Mutating a nanobody against bacterial thymidylate synthase

Target, bacterial thymidylate synthase (possibly a single domain of it): MEVTNLLVFTERKQLREWFEKYHLSEKCCWVACNRSKTPKPDTLPYIEIVEEALCFGWIDSMVKKLSDGRLAQRLSPRKKGSHWTELNKERCRQLEERGLMTDSGRMALR

Starting nanobody, numbered sequentially along the chain: EVQLVESGGGLVQAGGSLRLSCAASGFTISTGIMYWYRQAPGKEREWVAAIRDNGSTNYADSVKGRFTISRDNSKNTVYLQMNSLKPEDTAVYYCNVLKLKRFIVVGEYWGQGTQVTVSS

The predicted pose of the binder on its target:
């Protein structure tokens, strides 16, 4: 699967704003991602990416290595009836507690 | 049609300085993110420095305090000032640009590289 619509953010707020505007109209995105403890330029930590996706009823899937060694994390809307891991259920409970969850994320949990 | 041409590399003794240039054509440097990378023989390419459309900069820990990225928009050129050079800075240095539109990468371009050799 080819990386398309690669998004480059410097802070979590920008990804949040992208979801607020586009989570109902877009079919997928790829986000420049850091999965290591070593800081990478213009990436978001993986945990922030997956948390924002869950807040809007989206989920992470494939990851690909970019030519510069950074990662691109694919995100897409969850399909109706898709399997929920215990880890992601717990993440959603914590996101609700933190006041970050949206109605779209709550609907995807049902 | 975007072209990036690096220059300013060469041989220098440890403790010395070099200034690299990356002249861009077909792209306005103030509208994207410009990076410097380097690759030593037998090693993976590594990020060195970044300068963004808003002028903000970041550096790899190994070069902080010694290297400075800057740009001159009138010359459409990005610079890397390298001070207090060490033999471990020996590498081919590459200019890289990400052309963005509303956070989406719409182009990625690399220069051909310029050799920096730091002798002990």
């Amino acid at each position: 699967m080819e990386v398309t619509n690669l998004l480059v953010f410097t802070e979590r707020k920008q990804l949040r704003e992208w979801f607020e505007k586009y989570h109902l109209s877009e079919k997928c995105c790829w986000v420049a991602c850091n999965r290591s403890k070593t800081p990478k330029p213009d990436t978001l930590p993986y945990i922030e990416i997956v948390e924002e996706a869950l807040c809007f009823g989206w989920i992470d899937s494939m990851v690909k290595k970019l030519s510069d060694g950074r990662l691109a994390q694919r995100l897409s809307p969850r399909k109706k009836g898709s399997h929920w891991t215990e880890l992601n259920k717990e993440r959603c409970r914590q996101l609700e507690e933190r006041g970050l969850m949206t109605d779209s994320g709550r609907m995807a949990l049902r | 049609e975007v072209q990036l041409v690096e220059s300013g590399g060469g041989l220098v003794q440890a403790g010395g300085s070099l200034r690299l240039s990356c002249a861009a054509s077909g792209f306005t440097i103030s509208t994207g993110i410009m990076y410097w990378y380097r690759q030593a023989p037998g090693k993976e390419r590594e990020w060195v420095a970044a300068i963004r459309d808003n002028g903000s900069t970041n550096y790899a820990d190994s070069v902080k305090g010694r290297f400075t990225i800057s740009r001159d928009n009138s010359k459409n050129t990005v610079y890397l000032q390298m001070n207090s050079l060490k033999p471990e800075d020996t590498a081919v240095y590459y200019c890289n640009v990400l052309k963005l539109k509303r956070f989406i990468v719409v182009g990625e371009y690399w220069g051909q590289g310029t050799q920096v050799t730091v002798s002990s």

All structures and outcomes described here are computed predictions, and none has been tested by experiment.

The first design carried V105->I in the nanobody's CDR3 and was predicted to bind much more weakly than the parent sequence, the best design so far. V105 had packed against target L6 and shared a backbone hydrogen bond with it. With isoleucine, the model could not place the nanobody reliably. Side chains have limited room where two backbones pair, so even one extra carbon may have been too much.

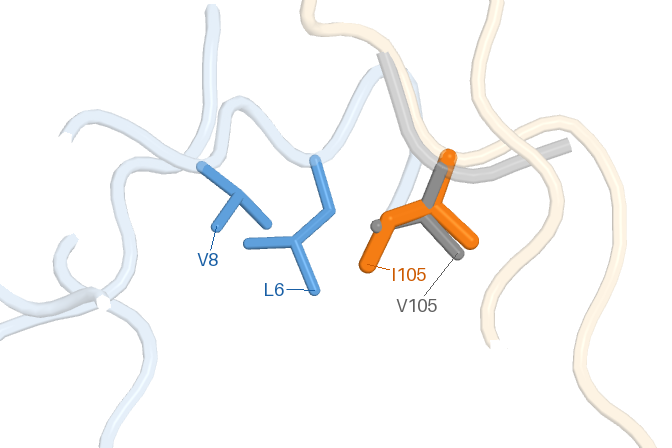
V105->I near target L6 and V8, with the old side chain in gray, the new one in orange and target residues in blue. Here and below, any dashes link polar atoms that lie close in one sampled model; the description keeps to bonds found in a majority of the models.

Y35->N, in CDR1, also gave much weaker predicted binding. The tyrosine had rested against target P41 and D42 while hydrogen bonding to D42 and R70, and its replacement left no dependable model of the complex. Asparagine can form hydrogen bonds, but it probably lacked both the reach and the broad packing surface of tyrosine.

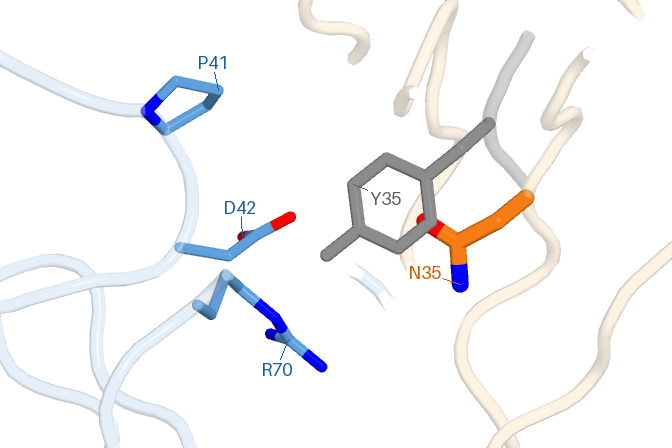
Y35->N beside target P41, D42 and R70.

With Y35->F, the nanobody was again predicted to bind far more weakly, and its position on the target became uncertain. Phenylalanine keeps the ring and removes only the hydroxyl. This suggested that the hydrogen bonds to target D42 and R70 were important, and that ring packing alone was insufficient.

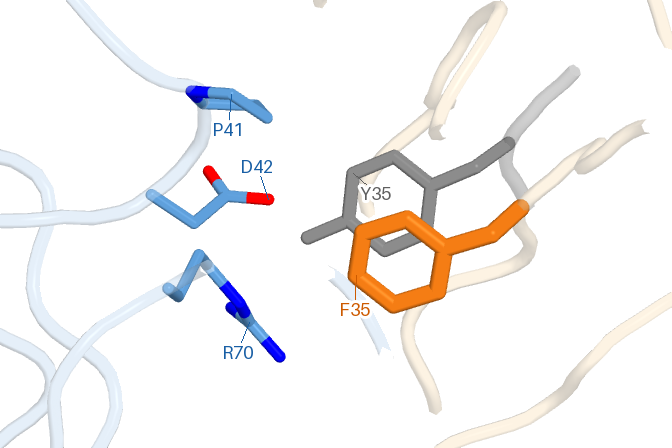
Y35->F with target P41, D42 and R70.

The Y35->E design was predicted to bind much more weakly too, with no clear binding arrangement. Glutamate could in principle pair with target R70, but it would also bring a negative charge toward D42 and give up the ring that lay against P41. A neutral hydroxyl, able to donate and accept hydrogen bonds, seemed better suited to these oppositely charged neighbors.

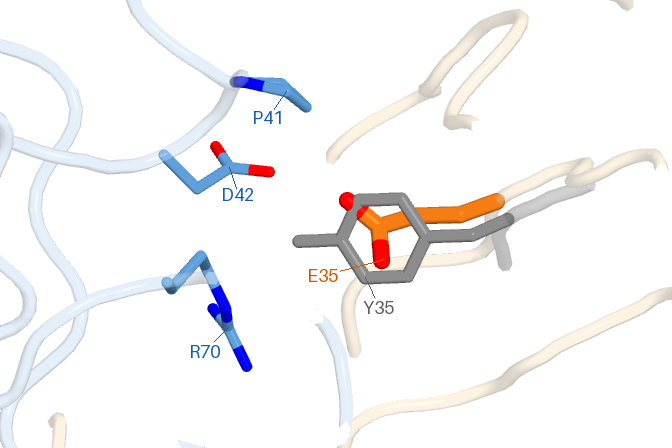
Y35->E and the target residues P41, D42 and R70.

Elsewhere in CDR1, I33->S caused a large drop in predicted binding. The isoleucine had only grazed target V8 and D42, yet the serine design could not be placed with confidence. Such light contacts did not explain the result, although a small polar residue may have given less support to the surrounding loops.

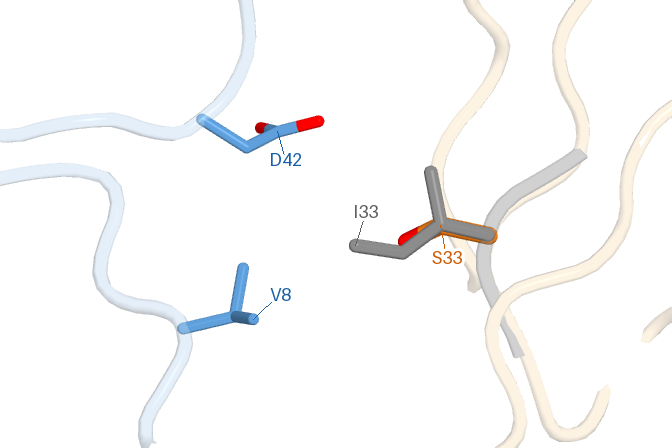
I33->S near target V8 and D42, with the variant overlaid on the parent's pose.

Y35->W was predicted to bind far more weakly than the parent sequence. The tyrosine's contacts with target P41, D42 and R70 gave way to an unreliable model. Tryptophan is aromatic and can donate a hydrogen bond, but it is bulkier and holds its donor in a different place, so it probably could not reproduce the tyrosine's fit.

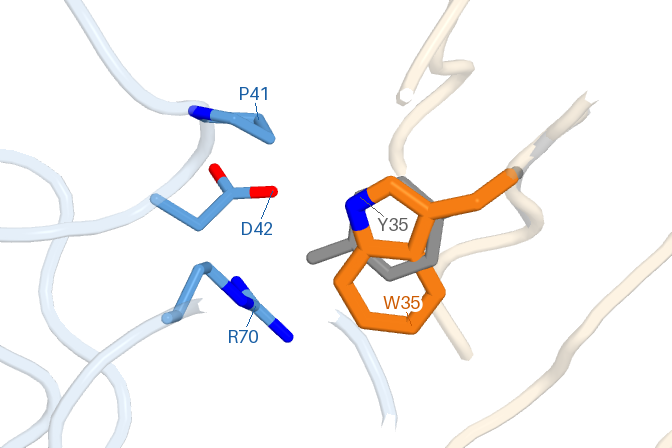
The Y35->W variant superimposed on the parent's pose, beside target P41, D42 and R70.

In CDR3, E108->P led to much weaker predicted binding. The glutamate had hydrogen bonded to target S67 while sitting close to the like charge of D68. Proline removed that likely repulsion, but also removed the hydrogen-bonding side chain and restricted the backbone. In this sequence, the exchange left the model unsure how the proteins met.

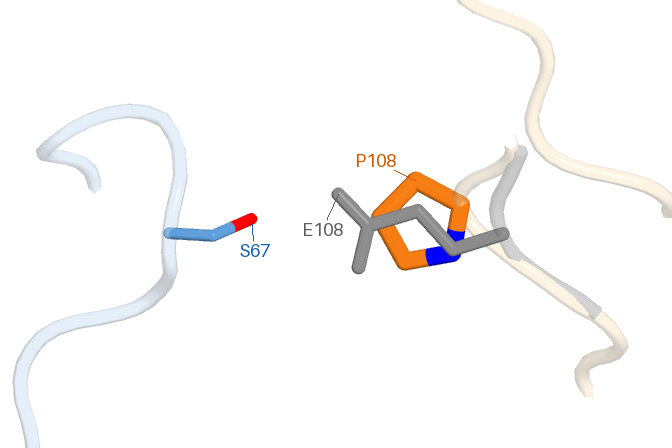
E108->P near target S67, with the variant laid onto the parent's pose.

The design with L98->T, also in CDR3, was predicted to bind much more weakly. L98 had made only glancing contact with target V8 and R70, and threonine yielded no trustworthy complex. The contacts offered little explanation. A shorter, more polar residue that branches next to the backbone might have altered how CDR3 was held.

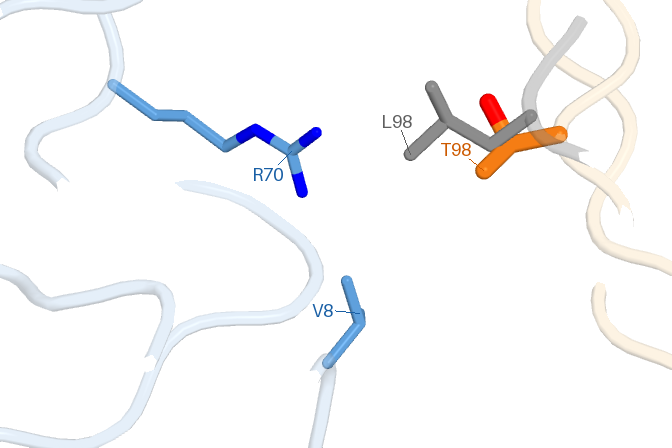
L98->T alongside target V8 and R70.

I104->A, in CDR3, was predicted to bind more tightly and became the parent sequence. Isoleucine had packed against target N5 and L7, whereas alanine only brushed N5, L6 and L7. Since less side-chain contact accompanied the gain, the bulky isoleucine may have been keeping CDR3 from settling against this target loop.

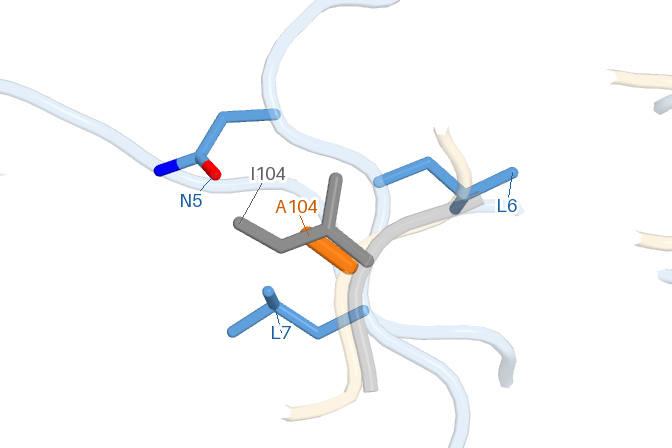
I104->A against target N5, L6 and L7.

Added to the sequence containing A104, E108->P gave tighter predicted binding and was also carried forward. The hydrogen bond to target S67 and the like-charge encounter with D68 were replaced by proline packing against D68. Other CDR3 contacts shifted as well. Nanobody R102 gained a salt bridge with target E26, and F103 gained packing against N5 and L7. Meanwhile, nanobody L100 lost its packing on target V8, and F103 lost both its backbone hydrogen bond to V8 and its packing on F9.

The gain could have come from relieving charge repulsion, from the rearranged contacts, or from both. The same mutation had produced a large predicted loss with I104 present, so its effect depended on position 104. Perhaps alanine left room for a loop shape that proline favored.

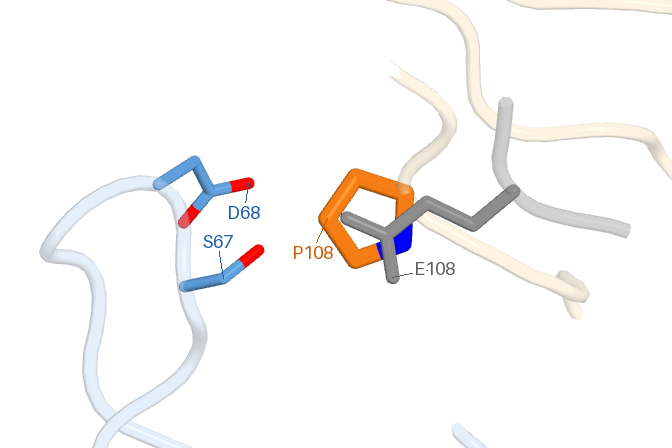
E108->P beside target S67 and D68.

On the new parent sequence, A104->T was predicted to bind far more weakly. Alanine by now packed against target N5 and L6, and threonine did the same, so the contacts did not account for the difference. Threonine and isoleucine both branch at the first side-chain carbon, and each fared worse than alanine. That pointed to a preference for a small, unbranched residue.

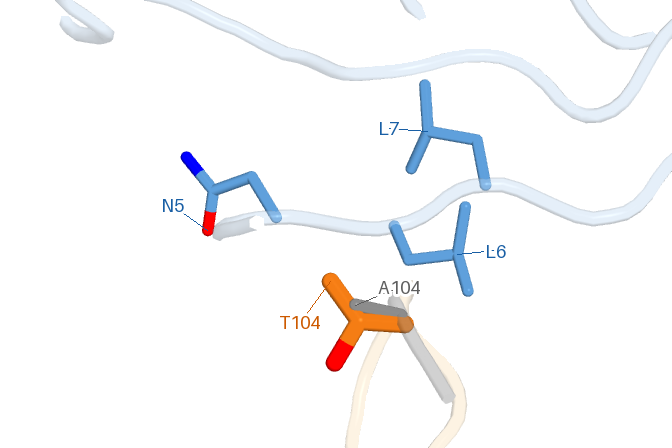
A104->T with target N5, L6 and L7.

V105->I, tried on this parent, again weakened predicted binding sharply. Valine now packed against target V8 as well as L6 and retained its backbone hydrogen bond to L6. Isoleucine once more left the complex poorly defined. Seeing this in both sequences supported the idea of a close fit with little spare room.

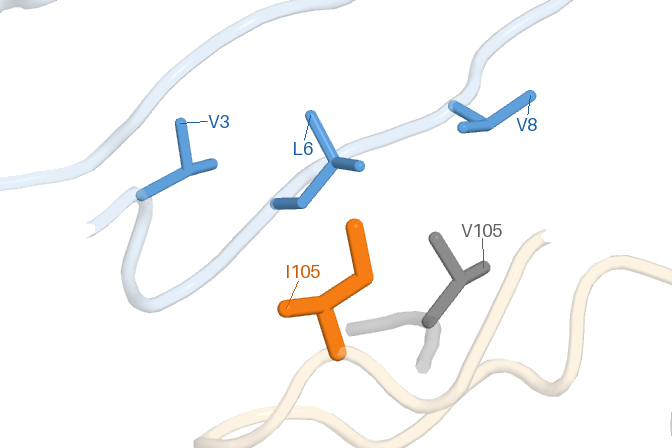
V105->I near target V3, L6 and V8, with the variant superimposed on the parent's pose.

Revisiting Y35->F produced a design predicted to bind much more weakly. In this parent, the tyrosine packed against target R70 as well as P41 and D42, and still hydrogen bonded to both charged residues. Without the hydroxyl, no reliable placement emerged. The CDR3 mutations apparently had not reduced the need for those hydrogen bonds.

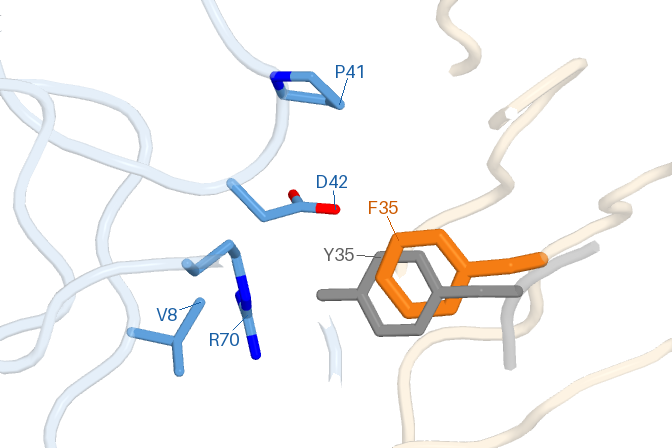
Y35->F among target V8, P41, D42 and R70.

Predicted binding was also far weaker for Y35->R, and the model did not settle on a convincing complex. Arginine might have paired with target D42, but it would have put a positive charge near R70 and replaced a rigid ring with a flexible chain. Neither charge had substituted for the neutral tyrosine.

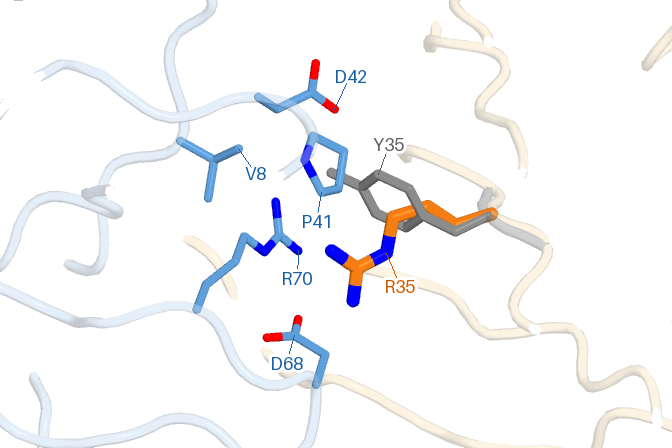
The Y35->R variant laid onto the parent's pose, near target V8, P41, D42, D68 and R70.

L98->I was predicted to bind much more weakly. Leucine had been packing against target V8, while isoleucine packed against L6 instead. New packing appeared between nanobody V106 and target L6, nanobody P108 and target L66, and nanobody W110 and target S67. However, nanobody R52 lost its packing on target T10, and F103 lost its packing on N5 and L7. Moving one branch point thus appeared to shift the wider interface unfavorably. Like the earlier threonine, isoleucine branches next to the backbone, which may not suit this position.

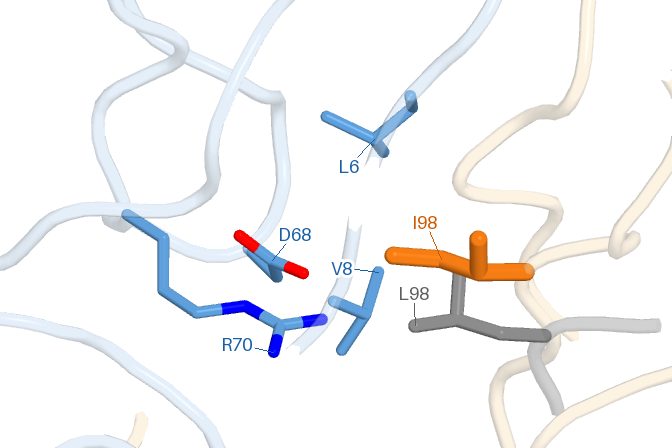
L98->I with target L6, V8, D68 and R70.

The Y35->L design showed a large loss in predicted binding, and its placement was uncertain. Leucine offered a hydrophobic surface for target P41, but had neither a flat ring nor a group that could hydrogen bond to D42 and R70. Together, the replacements suggested that this site needed both the shape and the hydroxyl of tyrosine.

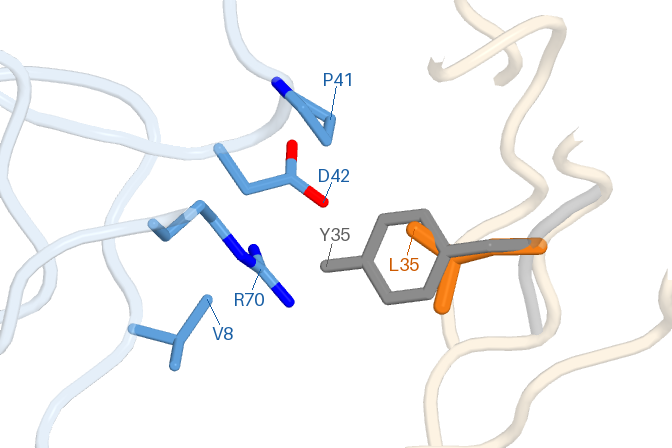
Y35->L beside target V8, P41, D42 and R70, with the variant overlaid on the parent's pose.

With R102->I in CDR3, the nanobody was predicted to bind far more weakly. Arginine had formed a salt bridge with target E26, which a short, uncharged isoleucine cannot make, and the design had no dependable bound position. The charge pair probably helped hold this part of the loop on the target.

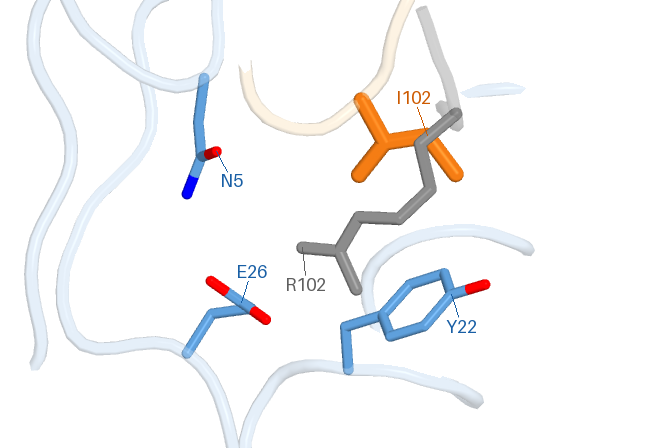
The R102->I variant superimposed on the parent's pose, near target N5, Y22 and E26.

At the neighboring position, F103->L gave much weaker predicted binding. Phenylalanine had packed against target N5, L7 and E26, and against the helical residues W18 and Y22. Leucine kept only the contact with Y22, and the salt bridge from nanobody R102 to target E26 disappeared too. The broad ring seemed both to fill this site and to help position the adjacent arginine.

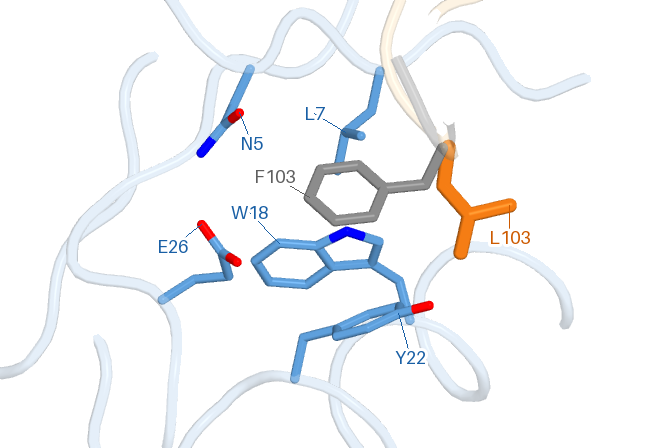
F103->L among target N5, L7, W18, Y22 and E26.

F103->M was likewise predicted to bind much more weakly. Methionine reached target W18 and Y22 but lost the packing against N5, L7 and E26. Hydrophobic character alone therefore looked insufficient, as neither aliphatic side chain spanned the helix and nearby loops the way the aromatic ring had.

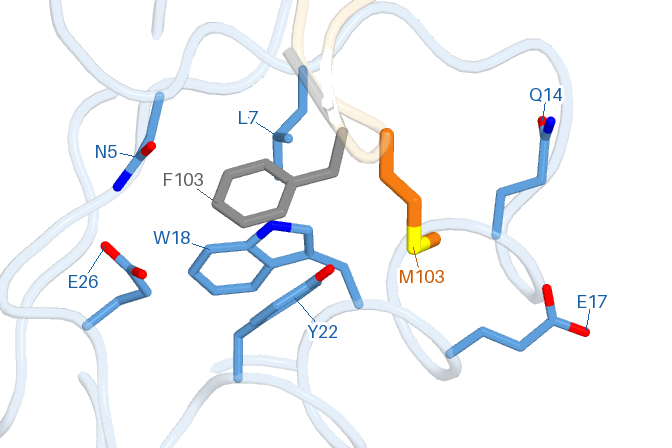
F103->M with target N5, L7, Q14, E17, W18, Y22 and E26.

The best design overall combined I104->A and E108->P. It was predicted to bind far more tightly than the starting nanobody, and its interface was modelled with confidence.

Final nanobody: EVQLVESGGGLVQAGGSLRLSCAASGFTISTGIMYWYRQAPGKEREWVAAIRDNGSTNYADSVKGRFTISRDNSKNTVYLQMNSLKPEDTAVYYCNVLKLKRFAVVGPYWGQGTQVTVSS

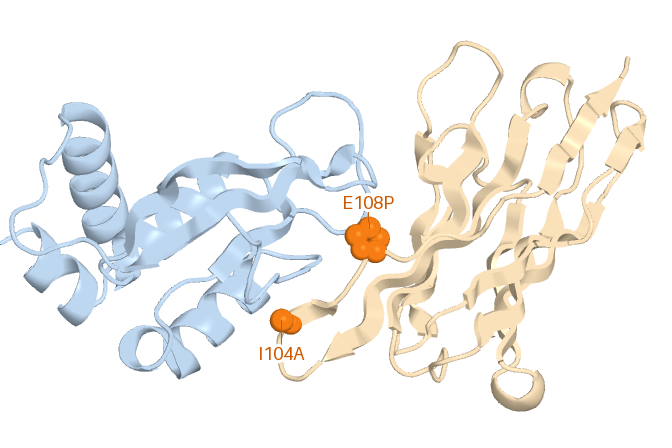
The whole final complex, with the target in pale blue, the nanobody in pale orange and the side chains that differ from the start as orange spheres.

Against this target, the predictions favored tyrosine at nanobody position 35, packing against target P41, D42 and R70 and hydrogen bonding to the latter two. They also favored the aromatic F103 against target N5, L7, W18, Y22 and E26, with the positively charged R102 paired to E26. Along the target loop from N5 to V8, the preferred nanobody residues were a small alanine at 104, valine at 105 with its backbone bond to L6, and the hydrophobic L98 and I33 against V8. Proline was preferred to glutamate at 108, beside target D68, but only once position 104 was alanine.

Several nanobody residues contributed contacts without being tested by mutation. R52 in CDR2 formed a salt bridge with target D42 and packed against T10. In the framework, W47 lay against target P41, Y37 and W110 lay against D68, and W110 hydrogen bonded to S67.

The predictions argued against replacing nanobody Y35, removing the charge at 102, exchanging the ring at 103 for an aliphatic chain, or putting a small polar residue at 33. They also disfavored branching next to the backbone at 98 or 104 and added bulk at 105. Even conservative mutations brought large predicted losses, so close shape matching appeared to matter more here than adding hydrophobic surface.